# Designing a minibinder against a DUF1902 domain-containing protein from Puia

Target sequence, which may be one domain of the protein: MKAHVNRQFIREIEKAFSTIYPYLRIEFPKDGIRWMTVEEEGIDSERWLRQAQDLLKSEVHLSDDMTVGELEARLQELLAVPVAIFRRSGKSWLETKMTRDWTLKQQNDHGRELANGIK

Starting binder: MEEVIEELDRRIERLIEEHRGNPDLESGFRFYRLVRRLARRNGDLDAAFFDDLLSYLIEVVREELEEAGGRDEELRRILEEVERIREELRRAAA

Computed backbone of the complex, before any changes:
């Protein structure tokens, strides 16, 4: 199935999510996605960000107790594209595929610990 | 302006429903409907934002038509109608 996504909206979703969970990030795989960019003068990013924030709040119902797997499933349902959740691991980002049953809070706390660990 | 946007939005919705099940456009139509729903809920579906959504949809259809070598009559008709709707919006907003 082909997937068409507005690149600006996707960036705002990623930004809004990582503002709430600084040690997590949403990534949309690039394979099979057609990136559509509509950039017009006069359109500010605040309105796109507001739609992204509303998506997370009112459509995803984002919460600390939500698991990674639940988030992935809901986003795929809403956007018709596969998504992956990554956690900060020291200086890199690791896909949370093996820990999809962890909550967003558990994953973010773990990422915080790993980022603030031994340097 | 809200009345114009509502009328043009109804025309886009009819167009999407008429072409429901087109595998080349399913994800683009779903994305359009999602963002429109969000924008309506937030009171953000003004002329500028609606133009941006229509331009996104035009880009989707153009990309699919290009992949078909310009030879898909269904895609061509969709493109023409969305372009016409965006032109009407731009004229009303001028």

Every structure and outcome here is a computer prediction, and none was measured.

## 1. D24N and S55I

Binder D24, in a loop, formed a salt bridge with target K2, while binder S55, in helix 3, grazed target V38. With D24N and S55I, predicted affinity was about the same, and the starting design remained the incumbent. N24 only brushed target H4, and I55 found no steady partner. The salt bridge seemed dispensable, although new contacts elsewhere may have offset its loss.

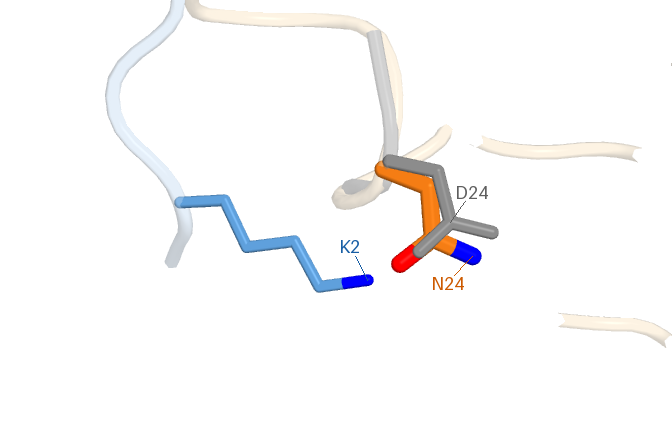
D24N beside target K2, with the old side chain in gray, the new one in orange and the target in blue. Each close-up shows one of several predicted models, with close polar atoms joined by dashes; the text counts only contacts that most of the models share.

## 2. R37N and F49H

In binder helix 2, R37 paired with target E59; in helix 3, F49 lay against target R47, W48 and Q51. The variant with R37N and F49H was predicted to bind worse and was dropped. N37 made no lasting contact. H49 touched target I43, W48 and Q51 and hydrogen-bonded to Q51, but binder A39, N42 and D44 all lost their bonds to that glutamine. Disruption of this network may explain the decline.

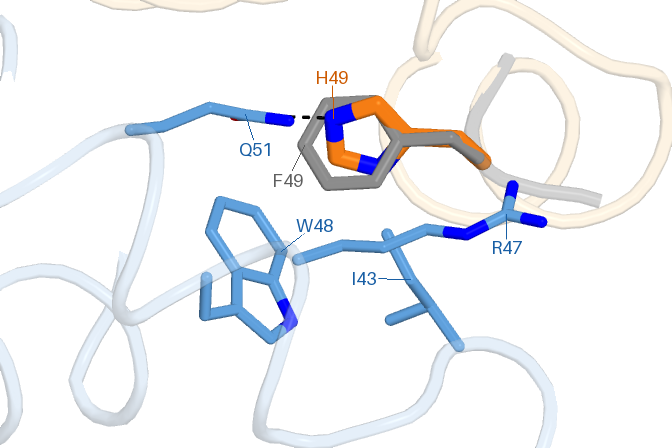
F49H with target I43, R47, W48 and Q51.

## 3. L38D and F49E

Binder L38, in helix 2, rested on target Q51, D54 and L55, a patch adjoining that of binder F49. When L38D and F49E were combined, computed binding went down sharply, and the incumbent stayed. The model could not place this variant with confidence. Burying carboxylates in place of hydrophobic side chains would probably be costly, especially near target D54.

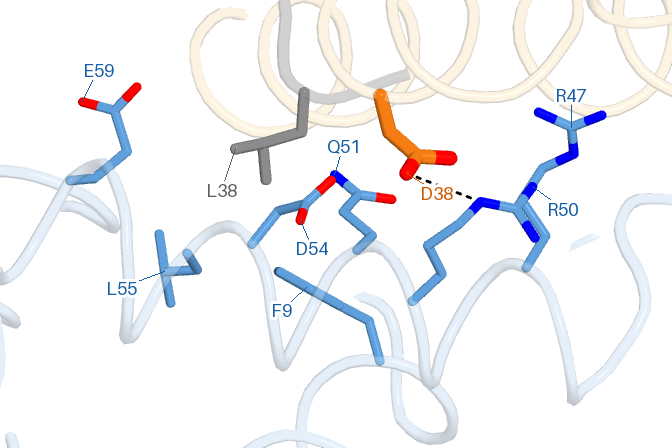
L38D with target F9, Q51, D54, L55 and their neighbors.

## 4. D51Q and Y56F

In binder helix 3, D51 sat near the like-charged target E40. Binder Y56 hydrogen-bonded to the backbone of target H4 and packed against N6 and M36. Together, D51Q and Y56F were computed to be favorable, and the variant became the incumbent. Q51 had no steady target partner, while F56 spread across target H4, V5, N6 and M36. Relief of repulsion, broader packing or both could have helped.

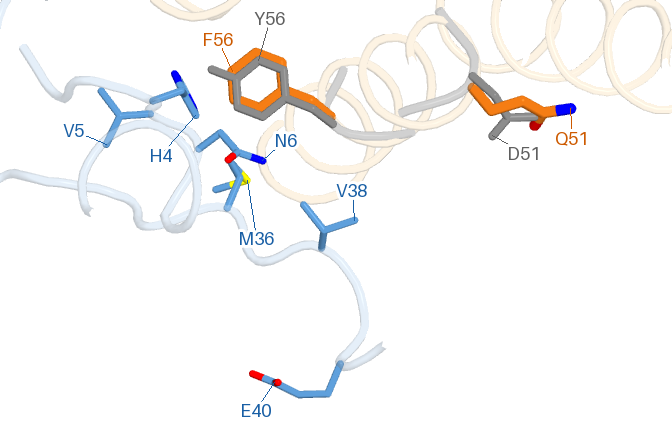
Y56F and D51Q with target H4, V5, N6, M36, V38 and E40.

## 5. D44W, D52H and E59Q

Binder loop residue D44 touched target R47, formed a salt bridge with R50 and hydrogen-bonded to Q51. In helix 3, binder D52 skimmed target V38, I43 and W48, and binder E59 touched M36 and bonded to the T37 backbone. D44W, D52H and E59Q lowered predicted affinity and were not kept. W44 lay against its predecessor's partners, H52 against target V38 and W48, and Q59 against M36. Packing apparently did not repay the lost polar bonds.

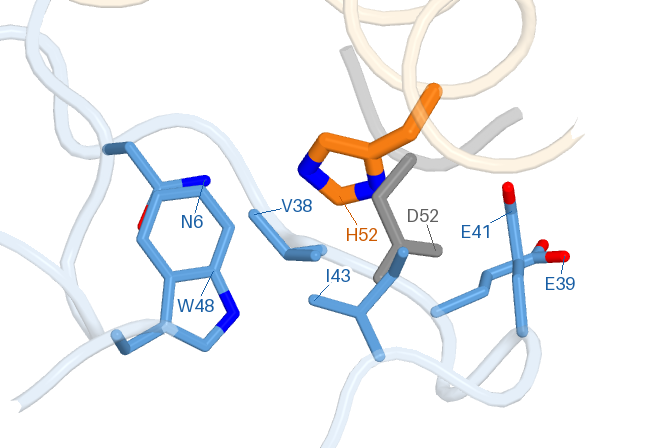
D52H with target V38, I43, W48 and nearby residues.

## 6. N42D and F56Q

Binder N42, in helix 2, hydrogen-bonded to target Q51 and touched D54, while binder F56 covered target H4, V5, N6 and M36. With N42D and F56Q the design was less likely to bind, by the model, so the incumbent stood. D42 put a negative charge beside target D54, and Q56 retained only N6, now with a hydrogen bond. Repulsion and reduced hydrophobic cover were both plausible causes.

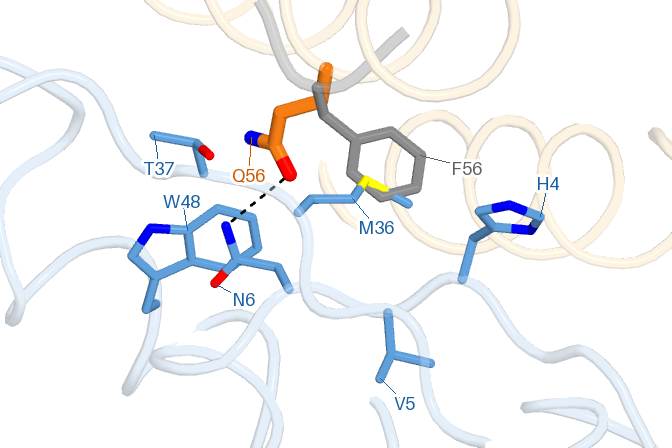
F56Q with target H4, V5, N6, M36, T37 and W48.

## 7. A39K and E63F

The backbone of binder A39, in helix 2, bonded to target Q51, and binder E63, in helix 3, paired with target R34. The combination of A39K and E63F was computed to be unfavorable and was set aside. K39 kept the backbone bond and leaned on target Q51, but binder N42 lost its hold on Q51 and D54. F63 packed against target R34 and M36 without the salt bridge. Crowding at one site or lost charge pairing at the other may have been responsible.

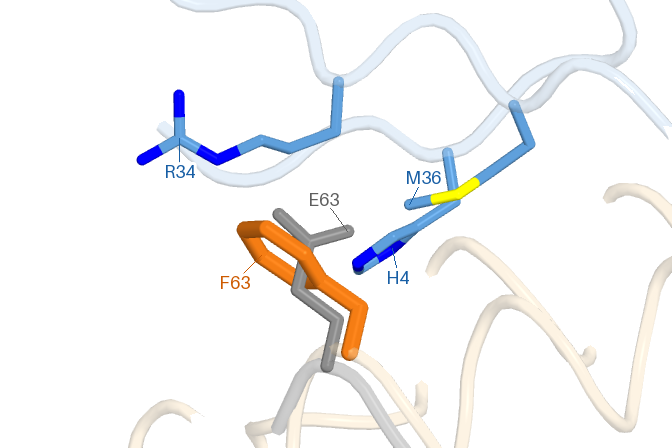
E63F with target H4, R34 and M36.

## 8. S27L, L38Y and D44P

Binder S27, in helix 2, touched target A3 and hydrogen-bonded to K2 and H4. Binder L38 contacted target F9, Q51, D54 and L55, and binder D44 held R47, R50 and Q51. Predicted affinity was far lower with S27L, L38Y and D44P, and none was carried forward. L27 merely packed on target M1 and A3, Y38 turned to target E59, and P44 had no steady contact. Several anchors had gone at once, so no single change could be blamed.

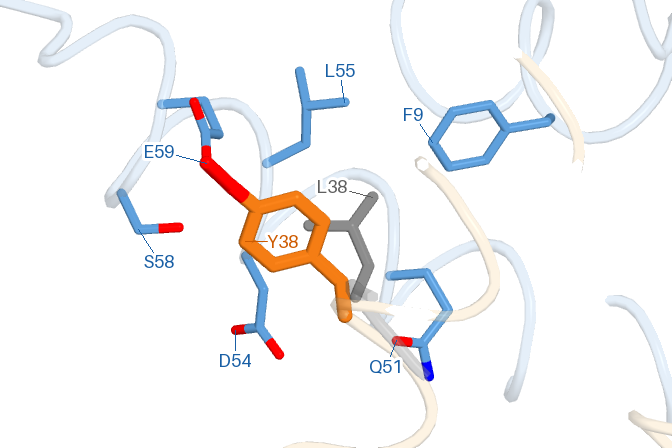
L38Y with target F9, Q51, D54, L55, S58 and E59.

## 9. F31M, R37G and F56L

Binder F31, in helix 2, packed against target V5, N6, F9 and L79. Binder R37 paired with target E59, and binder F56 spanned H4, V5, N6 and M36. F31M, R37G and F56L left computed binding essentially level, and the incumbent was retained. M31 kept all those partners except L79, G37 had none, and L56 shifted to target N6, M36, T37, V38 and W48. Aromatic rings thus seemed optional at binder positions 31 and 56, as did the salt bridge from R37.

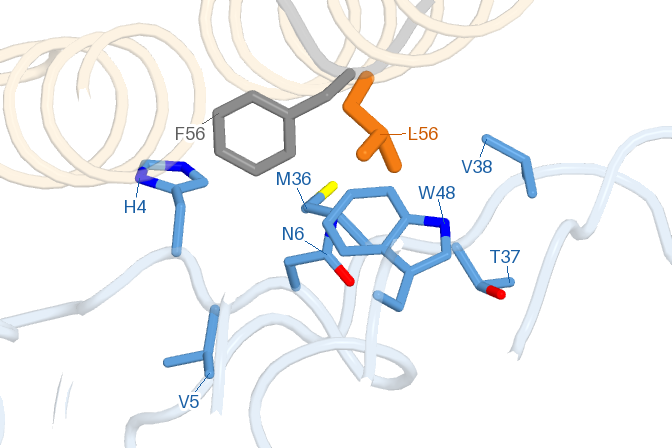
F56L with target H4, V5, N6, M36, T37, V38 and W48.

## 10. F31Q, E59M and E63D

Binder F31 lay on target V5, N6, F9 and L79, binder E59 met M36 and the T37 backbone, and binder E63 paired with R34. The variant carrying F31Q, E59M and E63D was predicted to bind better and took over as incumbent. Q31 still packed on target V5 and F9 and added a hydrogen bond to the N6 backbone. M59 lay along target M36, T37 and V38, a fitting surface for a flexible nonpolar chain. D63 paired with target K2 and R34, bonded to H4 and touched M36. Any of these could have contributed.

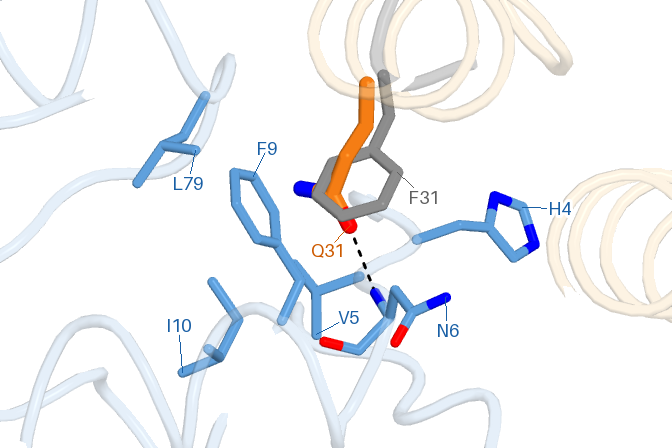
F31Q with target V5, N6, F9, L79 and their neighbors.

## 11. R30E and E64D

Binder R30, in helix 2, bonded to the backbone of target E77 and touched A80. Binder E64, in helix 3, paired with target K2 and bonded to H4. R30E and E64D made little difference to predicted affinity and were not adopted. E30 only grazed target A80, and D64 kept just the salt bridge. The lost hydrogen bonds apparently mattered little.

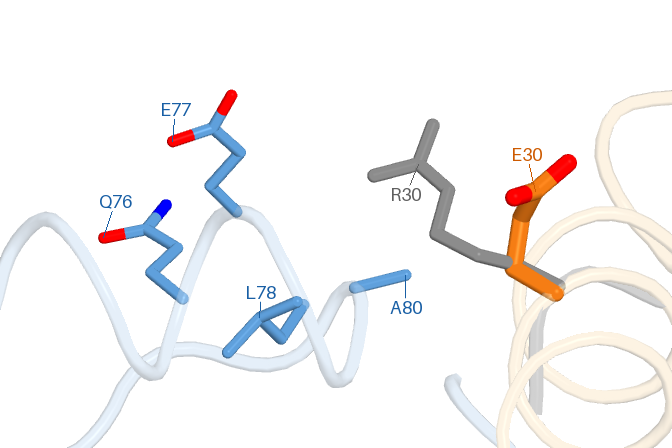
R30E with target Q76, E77, L78 and A80.

## 12. R30K and L34Y

Binder R30 met target E77 and A80, while binder L34, a helical turn away, nestled against target F9, L55 and L78. With R30K and L34Y, the design was predicted to bind much worse, leaving the incumbent in place. K30 reproduced the arginine's contacts. Y34 kept target L55 and L78 but exchanged F9 for E59, and binder L38 lost contact with target D54. The tyrosine was the likelier culprit, perhaps being too large for this hydrophobic site.

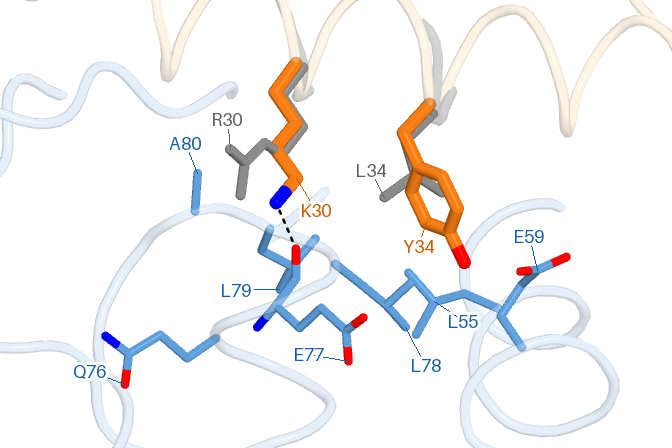
L34Y and R30K with target L55, E59, E77, L78, A80 and nearby residues.

## 13. G28Q, R30K and V60P

Binder G28, in helix 2, lightly touched target H4, binder R30 met E77 and A80, and binder V60, in helix 3, packed on H4 and M36. Computed binding went down with G28Q, R30K and V60P, and the variant was discarded. Each new residue kept the old partners, but binder S27 lost target A3, and binder Q31 lost V5 and its bond to N6. Proline may have distorted helix 3, or glutamine may have crowded the space left by glycine.

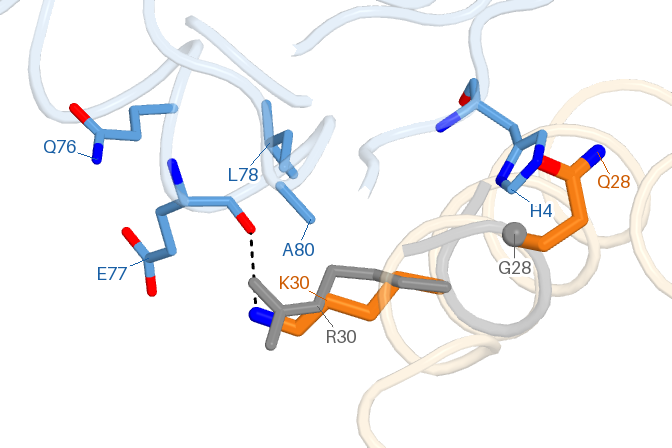
R30K and G28Q with target H4, Q76, E77, L78 and A80.

## 14. L34W and N42Y

Binder L34 sat against target F9, L55 and L78, and binder N42 hydrogen-bonded to Q51 and D54. The pairing of L34W and N42Y was computed to be strongly unfavorable, so the incumbent remained. Like the earlier tyrosine, W34 traded target F9 for E59, though it also bonded to the L78 backbone. Y42 packed on target R50 and D54 without hydrogen bonds. Both sites may have been poorly suited to bulky rings.

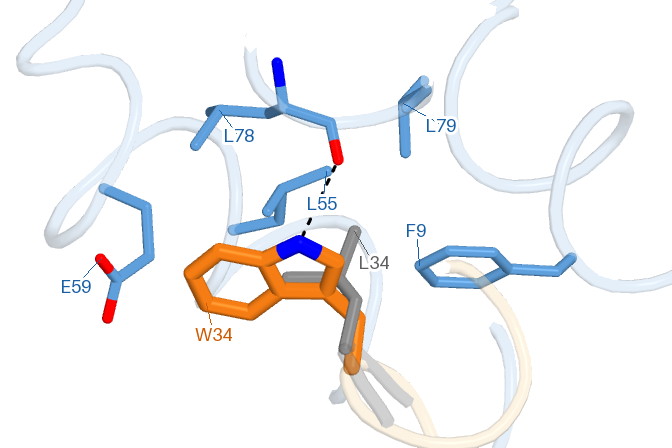
L34W with target F9, L55, E59, L78 and L79.

## 15. Q31H and A48E

Binder Q31 touched target V5 and F9 and bonded to the N6 backbone, whereas binder A48, in helix 3, had no steady target contact. Q31H and A48E raised predicted affinity, making this variant the incumbent. H31 preserved the glutamine's contacts. E48 reached target I43 and formed a salt bridge with R47, which binder D44 now also paired with. Better charge matching around that arginine was a likely reason, although the histidine may have contributed.

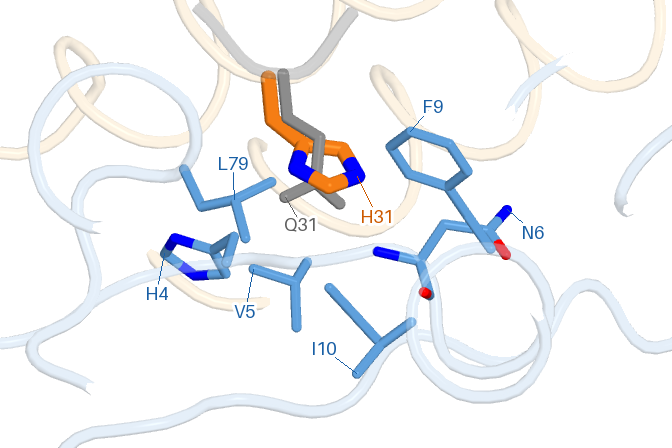
Q31H with target V5, N6, F9 and their neighbors.

## 16. H31I, R41Y and M59F

Binder H31 engaged target V5, N6 and F9. Binder R41, in helix 2, paired with target D54 and E59, and binder M59 lay along M36, T37 and V38. After H31I, R41Y and M59F, the design was far less likely to bind, by the model, and the incumbent was kept. I31 touched only target V5 and L79, Y41 had no steady partner, and F59 moved to target H4, R34 and M36. Lost salt bridges and displaced packing probably outweighed the contacts gained elsewhere.

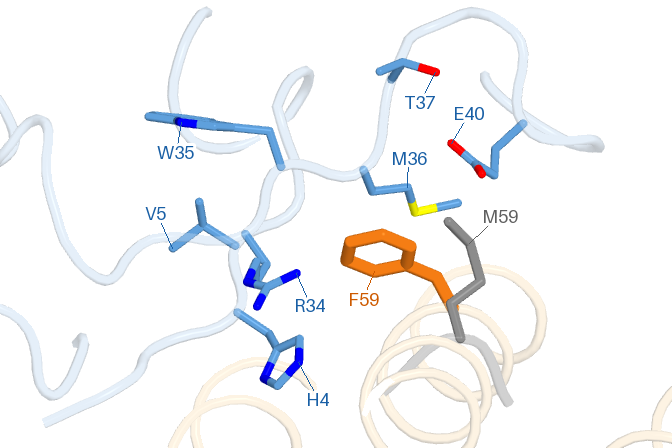
M59F with target H4, R34, M36, T37 and nearby residues.

## 17. H19Y and E87R

Neither binder H19, in helix 1, nor binder E87, in helix 4, had a steady target contact. With H19Y and E87R, predicted affinity barely moved, and the incumbent stayed. The replacements made no lasting contact either, which probably explained the indifference.

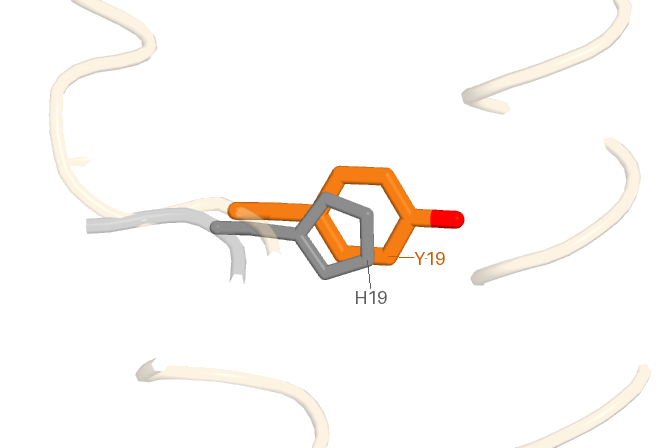
H19Y, with no target residue close enough to be drawn.

## The best design and what the target wants

Variant 15 was the best overall, with a confidently modelled interface and far higher predicted affinity than the start. It carried F31H, A48E, D51Q, Y56F, E59M and E63D.

Final binder: MEEVIEELDRRIERLIEEHRGNPDLESGFRHYRLVRRLARRNGDLDAEFFQDLLSFLIMVVRDELEEAGGRDEELRRILEEVERIREELRRAAA

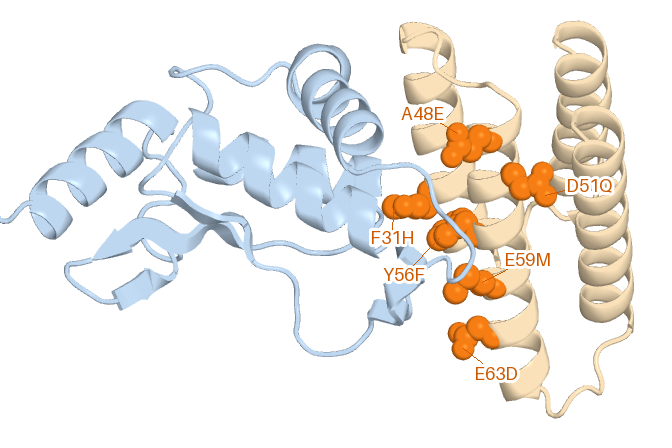
The final complex, with the target in pale blue, the binder in pale orange and the side chains that differ from the start as orange spheres.

The predictions favored a hydrophobic center built from binder helices 2 and 3, although no change was tested alone. Leucines at binder positions 34 and 38 suited the patch around target F9, L55 and L78, with V35 and F49 covering target W48. Phenylalanine or leucine at binder 56 and methionine at 59 suited the surface around target M36. At binder 31, the favored variants had glutamine or histidine, able to pack on target F9 while bonding to the N6 backbone.

Around this center, the predictions favored matched charges and hydrogen bonds. Binder D44, D46 and E48 faced target R47, with D44 also reaching R50, and binder D63, E64 and E67 served the basic patch of target K2 and R34. Binder R41 paired with target D54 and E59, S27 bonded to target H4, and A39, N42 and D44 held target Q51.

The model's results argued against large aromatics at binder 34 and 38, acids near target D54 or E40, polar replacements for binder F49 or F56, and proline at binder 44 or 60. Above all, they discouraged giving up established salt bridges and hydrogen bonds around target R50, Q51 and D54 for bulk alone.